The target was the FAD assembly factor SdhE from Pseudomonadota.

Target sequence: MTENGTPLASETQTPEKAESLENRRKRLRFRSWHRGTREMDLLMGSFADAHVGGFDHAMLDRFEALLELGDPDLYDWMSGREPVPAEHDNDVMRLLTAFRYTPRQGS

Starting minibinder sequence: NELKYLKRYFNEYKDYLLELLEDVKKNDSKVDREQFYEIYSDAMKQIKKKKEYYKGDKEIQDLLREMERYFRGIKRKVIRIELERLRRQQ

Computed backbone of the complex, before any changes:
Amino acid sequence: MTENGTPLASETQTPEKAESLENRRKRLRFRSWHRGTREMDLLMGSFADAHVGGFDHAMLDRFEALLELGDPDLYDWMSGREPVPAEHDNDVMRLLTAFRYTPRQGS
Amino acid sequence: NELKYLKRYFNEYKDYLLELLEDVKKNDSKVDREQFYEIYSDAMKQIKKKKEYYKGDKEIQDLLREMERYFRGIKRKVIRIELERLRRQQ
């Protein structure tokens, strides 16, 4: 008597509540390449090119939050000059700090 | 030089905004408009930051105002599409 017969479609969330996975990856890669200085563009953009294609939505959430942080902090953490604070220590941040960008020609 | 870098930097915003405009023309869903406005807002934030950082550099200031005008022009096209579609629905 409780069987409404309604398919599960109404409870199944559509994957595009905001963006498709591929569009989200494209947008966050774009943001990574557009930090606003040549050096940070190269560092963050190269990281994104290497890793973002493998991120699911949950990792993209953490990456998007990371991209809201300031470039001086990100640079200090990536260079090892300062330790990553506990509140920012997650799987994506560990990938970032393990990433070693070595330009082939320096220009 | 900085001018060449900034030209490339903001032309990439322009290219992405034009791509998003085409998405709005095709579908004009809430998702498409939100994507456009997010990138537009980011571009305008960068314009503001660069105007402050390069205060006193006339050539860079001229570039920034040119790019700002162009971005606003693209936004006006999106707004026009939104208004036209709303009028057709009434």
């Amino acid at each position: 008597m409780t069987e409404n017969g309604t398919p599960l479609a109404s409870e199944t969330q559509t994957p595009e509540k905001a963006e498709s996975l591929e569009n989200r990856r494209k947008r966050l890669r774009f943001r990574s390449w557009h930090r606003g200085t040549r050096e940070m563009d190269l560092l963050m953009g190269s990281f994104a090119d290497a890793h973002v294609g493998g991120f699911d939505h949950a990792m993209l959430d953490r990456f998007e939050a990371l991209l809201e942080l300031g470039d001086p902090d990100l640079y200090d953490w990536m260079s090892g000059r300062e330790p990553v604070p506990a509140e920012h220590d997650n799987d994506v941040m560990r990938l970032l700090t393990a990433f070693r960008y070595t330009p082939r020609q320096g220009s | 030089n900085e001018l060449k870098y900034l030209k490339r930097y903001f032309n990439e915003y322009k290219d992405y905004l034009l791509e998003l405009l085409e998405d709005v023309k095709k579908n004009d869903s809430k998702v498409d408009r939100e994507q456009f406005y997010e990138i537009y807002s980011d571009a305008m934030k960068q314009i503001k930051k660069k105007k402050e950082y390069y205060k006193g550099d006339k050539e860079i200031q001229d570039l920034l105002r040119e790019m700002e005008r162009y971005f606003r022009g693209i936004k006006r096209k999106v707004i026009r599409i939104e208004l036209e579609r709303l009028r057709r629905q009434q």

The structures and binding effects described here, however plausible, were computed rather than measured.

## Arg8→Lys/Lys50→Tyr

In the starting binder, the first parent, Arg8 in helix 1 had no stable partner, while Lys50 in helix 2 hydrogen-bonded to the backbone of target Gly36. The predicted affinity of Arg8→Lys/Lys50→Tyr showed a steep decline from the parent. The variant could not be placed reliably on the target. Loss of the lysine's hydrogen bond may have contributed, but neither substitution was tested alone.

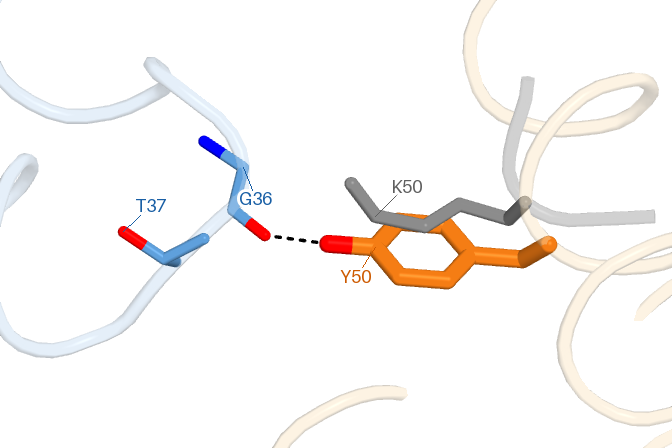
Lys50→Tyr near target Gly36 and Thr37, with the old side chain gray, the new one orange and target residues blue. Only one of the repeated predictions is pictured each time, with dashes for its possible hydrogen bonds; a bond that most other predictions lack is treated as absent in the text.

## Glu12→Val

Binder Glu12, in helix 1, lay against target His34 and hydrogen-bonded to it. Glu12→Val was expected to weaken the complex greatly. No dependable binding mode emerged, suggesting a need for the polar contact, which valine's short hydrocarbon side chain cannot make.

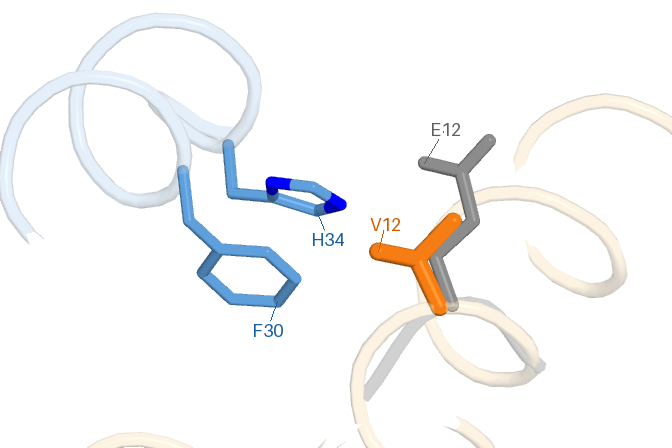
Glu12→Val, superimposed on the parent's pose, beside target Phe30 and His34.

## Asn1→Glu/Tyr16→Ile

The binder's terminal Asn1 only grazed target Arg38, whereas Tyr16 in helix 1 rested on target Lys26 and Phe30. Binding was modelled for Asn1→Glu/Tyr16→Ile, which hurt it severely. The arrangement of the complex became uncertain. Isoleucine probably could not replace the broad ring, although the terminal change may also have mattered.

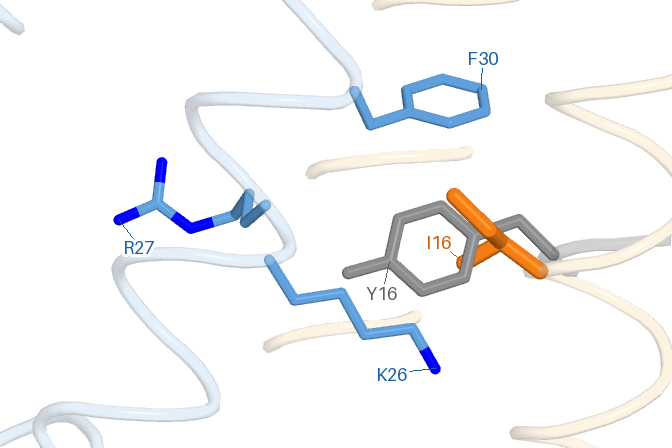
Tyr16→Ile, overlaid on the parent's pose, with target Lys26, Arg27 and Phe30.

## Glu38→Gln

Binder Glu38, in helix 2, formed a salt bridge with target Arg27 but also sat near the negatively charged target Glu64. For the Glu38→Gln variant, the computed strength of binding grew substantially, and it became the parent. Gln38 hydrogen-bonded to Arg27 and packed against both it and target Arg31. The neutral amide presumably relieved repulsion from Glu64 while preserving contact with the arginine.

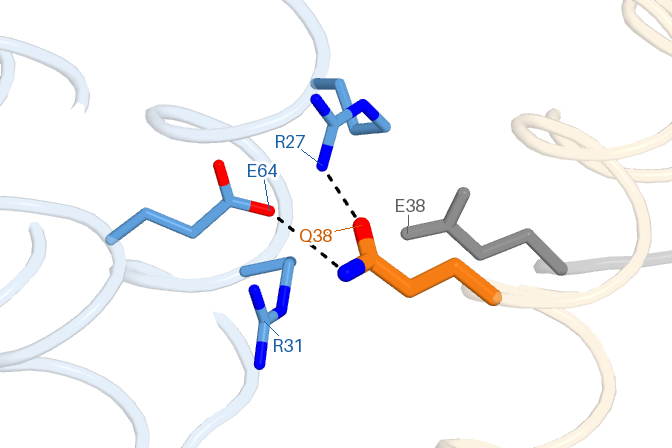
Glu38→Gln among target Arg27, Arg31 and Glu64.

## Lys30→Phe/Lys50→Glu

In binder helix 2, Lys30 made no persistent contact, and Lys50 bonded to the backbone of target Gly36. Once Lys30→Phe/Lys50→Glu was introduced, the design became a far weaker binder in the prediction. It adopted no trustworthy pose. Glutamate cannot donate lysine's hydrogen bond, a possible explanation, though an effect of Phe30 could not be excluded.

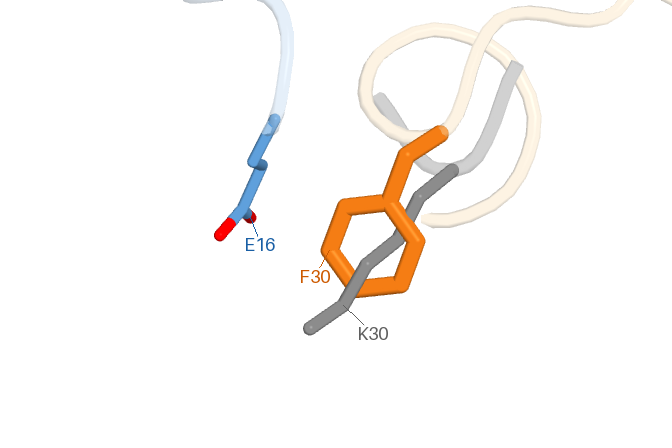
Lys30→Phe, superimposed on the parent's pose, near target Glu16.

## Tyr9→Phe/Val31→Pro

Binder Tyr9, in helix 1, hydrogen-bonded to the backbone of target His34 and lay against His34 and Gly36; Val31, in helix 2, contacted target Lys17, Ala18 and Glu19. Predicted affinity for Tyr9→Phe/Val31→Pro fell far below that of the parent. Phe9 kept only the His34 packing, and Pro31 scarcely reached Lys17. Hydrogen bonds from binder Tyr5 to target Thr37 and from binder Gln35 to target Glu19 also disappeared. The missing hydroxyl, distortion of the helix by proline, or both may have been responsible.

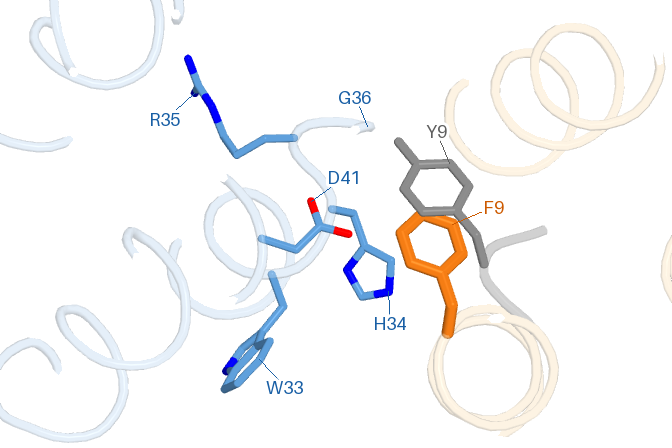
Tyr9→Phe beside target Trp33 through Gly36 and Asp41.

## Tyr5→Arg/Tyr9→Gln

Binder Tyr5, in helix 1, packed against target Thr37, Arg38 and Asp41, hydrogen-bonding to Asp41 and the Thr37 backbone, while Tyr9 engaged target His34 and Gly36. Tyr5→Arg/Tyr9→Gln was expected to weaken the complex. Arg5 brought a positive charge close to Arg38, and Gln9 merely brushed His34 and Asp41. Repulsion and the loss of close contacts probably both contributed.

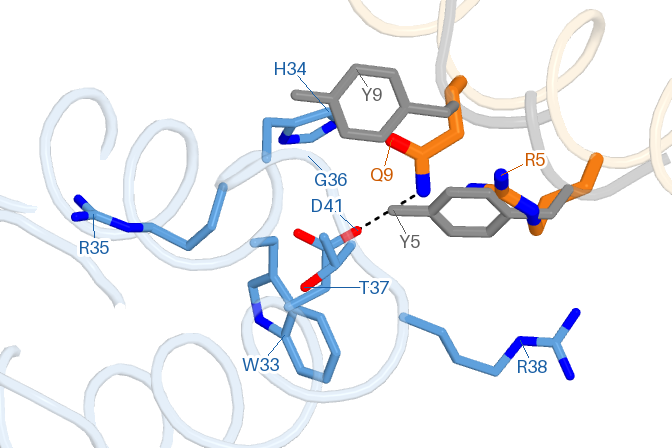
Tyr5→Arg/Tyr9→Gln along target Trp33 through Arg38 and Asp41.

## Glu19→Gln

Binder Glu19, in helix 1, formed a salt bridge with target Lys26. Binding was evaluated for Glu19→Gln, which was predicted to impair it sharply. Gln19 still hydrogen-bonded to Lys26, but binder Ile39 lost contact with target Phe30. In contrast to binder position 38, this site appeared to need the charge itself.

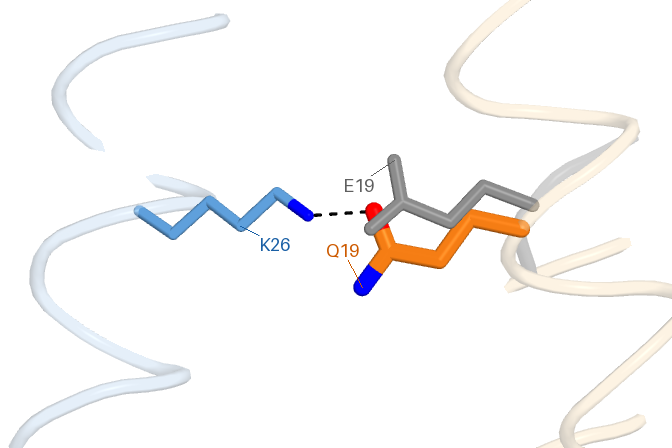
Glu19→Gln opposite target Lys26.

## Glu2→Tyr/Glu19→Val

In binder helix 1, Glu2 lightly touched target Arg38, and Glu19 paired with target Lys26. For the Glu2→Tyr/Glu19→Val variant, the modelled strength of binding shrank drastically. No reliable complex was obtained. This was consistent with a need for the Lys26 salt bridge, although the part played by Tyr2 remained unknown.

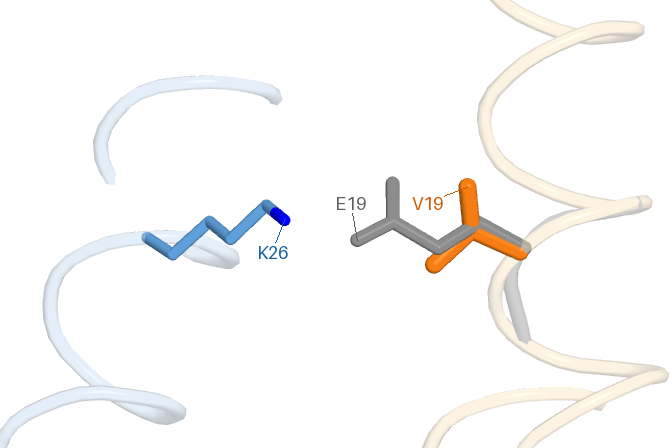
Glu19→Val, overlaid on the parent's pose, opposite target Lys26.

## Lys30→His/Gln35→Glu

Binder Lys30 lacked a steady partner, while Gln35, further along helix 2, packed against and hydrogen-bonded to target Glu19. With Lys30→His/Gln35→Glu in place, the design was predicted to be a much weaker binder. His30 remained unengaged, and Glu35 lay instead against target Asn23 and Arg27. The new carboxylate may have been repelled by target Glu19, but its effect was not isolated.

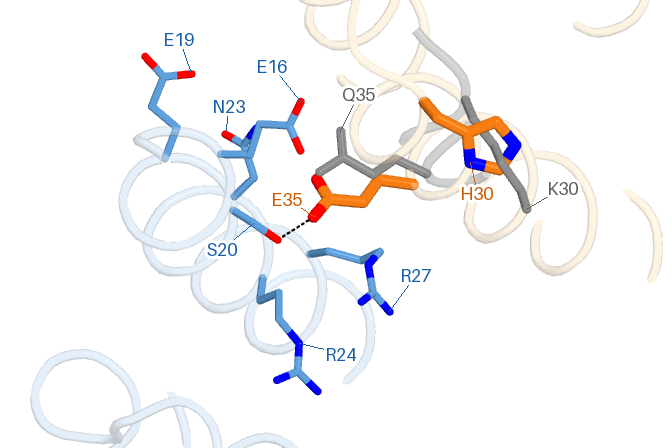
Lys30→His/Gln35→Glu with target Glu16, Glu19, Asn23 and Arg27.

## Tyr5→Trp/Tyr9→Lys

Binder Tyr5 and Tyr9 hydrogen-bonded to the target loop backbone at Thr37 and His34, respectively, and Tyr5 also bonded to target Asp41. The predicted affinity of Tyr5→Trp/Tyr9→Lys was an improvement over the parent, and both substitutions were carried forward. Trp5 covered target Gly36, Thr37 and Arg38, while Lys9 bonded to the backbone of target Trp33 and formed a salt bridge with Asp41. The pair seemingly divided the work, the large ring supplying packing and the flexible amine polar contacts.

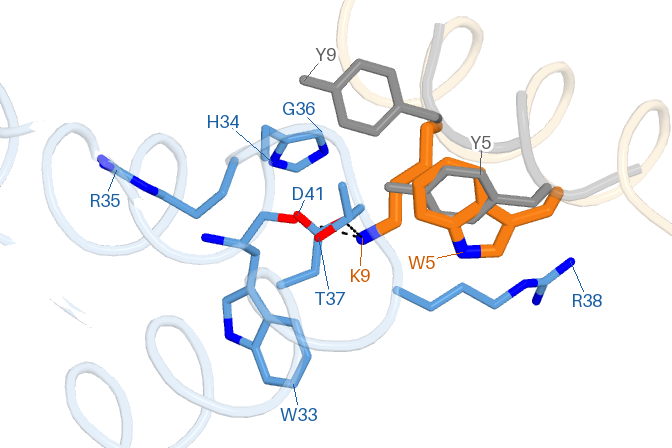
Tyr5→Trp/Tyr9→Lys along target Trp33 through Arg38 and Asp41.

## Asp42→Gln

Binder Asp42, in helix 2, made a salt bridge with target Arg31. Asp42→Gln was expected to leave the strength of the complex essentially unchanged and was not retained. Gln42 packed against Arg31 and hydrogen-bonded to both it and the target His34 backbone, which plausibly offset the lost charge pair.

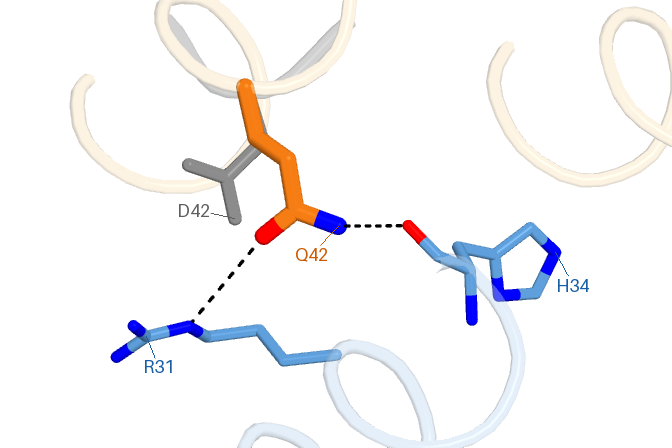
Asp42→Gln beside target Arg31 and His34.

## Gln38→Leu

In this parent, binder Gln38 hydrogen-bonded to target Arg27. Binding was computed for Gln38→Leu, which neither helped nor hurt appreciably, so glutamine stayed. Leu38 rested against Arg27, while binder Gln35 lost its packing there. Tolerance of leucine suggested that the earlier gain at this position came mainly from removing the negative charge.

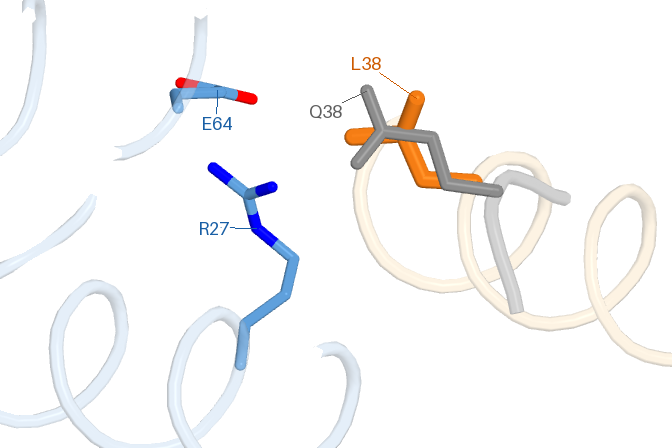
Gln38→Leu near target Arg27 and Glu64.

## Tyr13→Glu

Binder Tyr13, in helix 1, sat against target Phe30 and His34. For the Tyr13→Glu variant, the predicted strength of binding diminished. Glu13 touched the same residues; elsewhere, binder Tyr16 lost packing with target Arg27 and binder Lys50 gained it with target Gly36. A carboxylate was probably a poorer partner than a ring for these aromatic side chains.

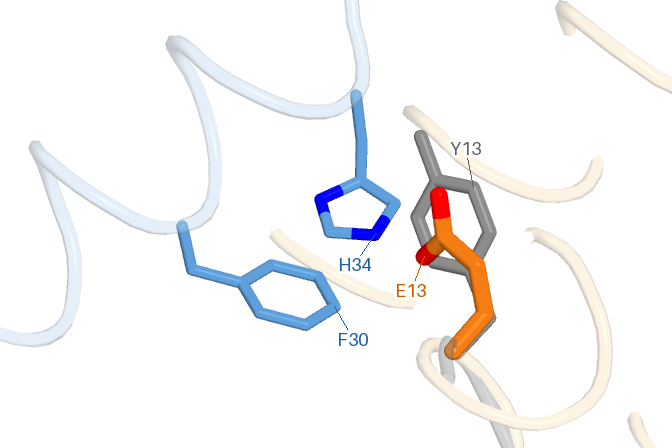
Tyr13→Glu against target Phe30 and His34, with the parent superimposed on the variant's pose.

## Glu19→Tyr/Val31→Tyr

Binder Glu19 retained its salt bridge with target Lys26, whereas Val31 had no consistent contact in this parent. Once Glu19→Tyr/Val31→Tyr was introduced, the binder was modelled as weaker. Tyr19 packed against Lys26, and Tyr31 skimmed target Lys17 and Glu19. The hydrogen bond to target Arg27 passed from binder Gln38 to Gln35, and binder Gln46 lost its bond to the target Arg35 backbone. Packing apparently did not replace the salt bridge, though Tyr31 may have shared responsibility.

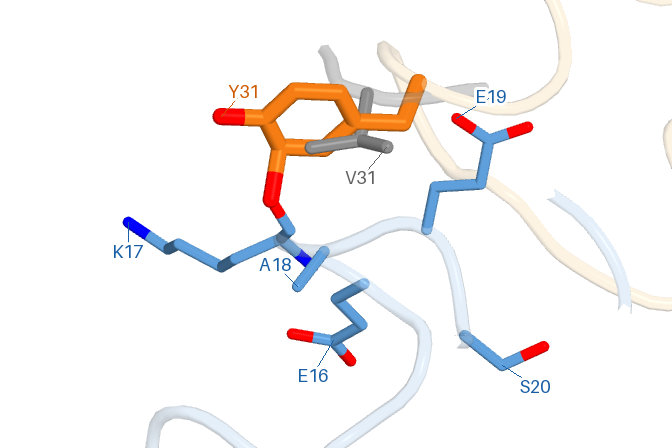
Val31→Tyr beside target Glu16 through Ser20.

## Tyr13→Phe/Gln35→Ala

Binder Tyr13 contacted target Phe30 and His34, and binder Gln35 leaned on target Arg27. Predicted affinity for Tyr13→Phe/Gln35→Ala rose above that of the parent, and the pair was kept. Phe13 preserved both ring contacts, while Ala35 made only marginal contact with target Glu19 and Arg27. The hydrogen bond from binder Gln46 moved along the target backbone from Arg35 to His34. The tyrosine hydroxyl seemed dispensable, but these contacts did not clearly explain the gain.

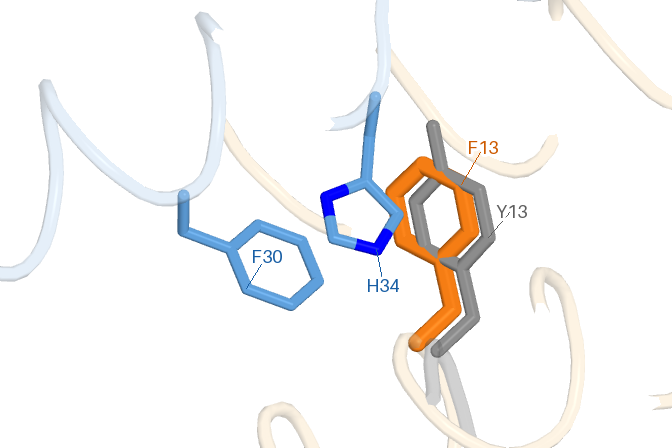
Tyr13→Phe against target Phe30 and His34.

## The resulting design

The best design combined Tyr5→Trp/Tyr9→Lys/Tyr13→Phe/Gln35→Ala/Glu38→Gln and was predicted to bind far better than the starting sequence, with a confidently modelled interface.

Final sequence: NELKWLKRKFNEFKDYLLELLEDVKKNDSKVDREAFYQIYSDAMKQIKKKKEYYKGDKEIQDLLREMERYFRGIKRKVIRIELERLRRQQ

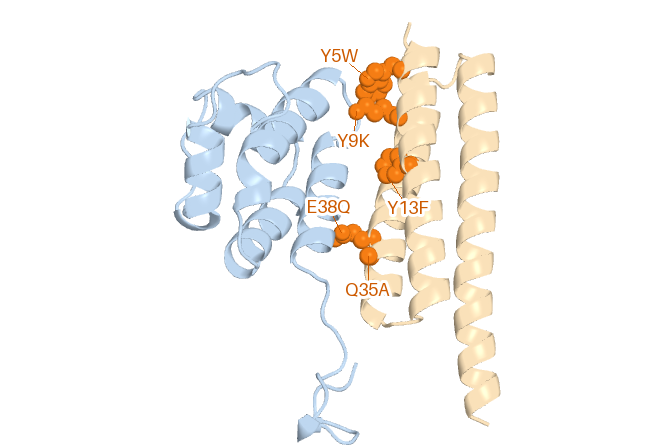
The final complex, with the target pale blue, the binder pale orange and side chains differing from the start as orange spheres.

On binder helix 1, the predictions favored aromatic rings at position 5, over target Gly36 to Arg38, and at positions 13 and 16, around target Phe30. They also favored lysine at 9, alongside Trp5, to reach target Asp41, and glutamates at 12 and 19 for target His34 and Lys26. Single substitutions supported the preferences at 12, 13 and 19; the others rested on paired changes.

On helix 2, they favored an uncharged glutamine or leucine at 38, accepted aspartate or glutamine at 42 opposite target Arg31, and accommodated alanine at 35. Binder Ile39 supplied packing against target Phe30 and Arg31, while Gln46 and Lys50 held the target loop backbone. The predictions argued against negative charge at binder positions 13 and 38 and against removing it at 12 or 19. Less directly, they disfavored glutamate at 35, arginine at 5, proline at 31 and replacement of Lys50.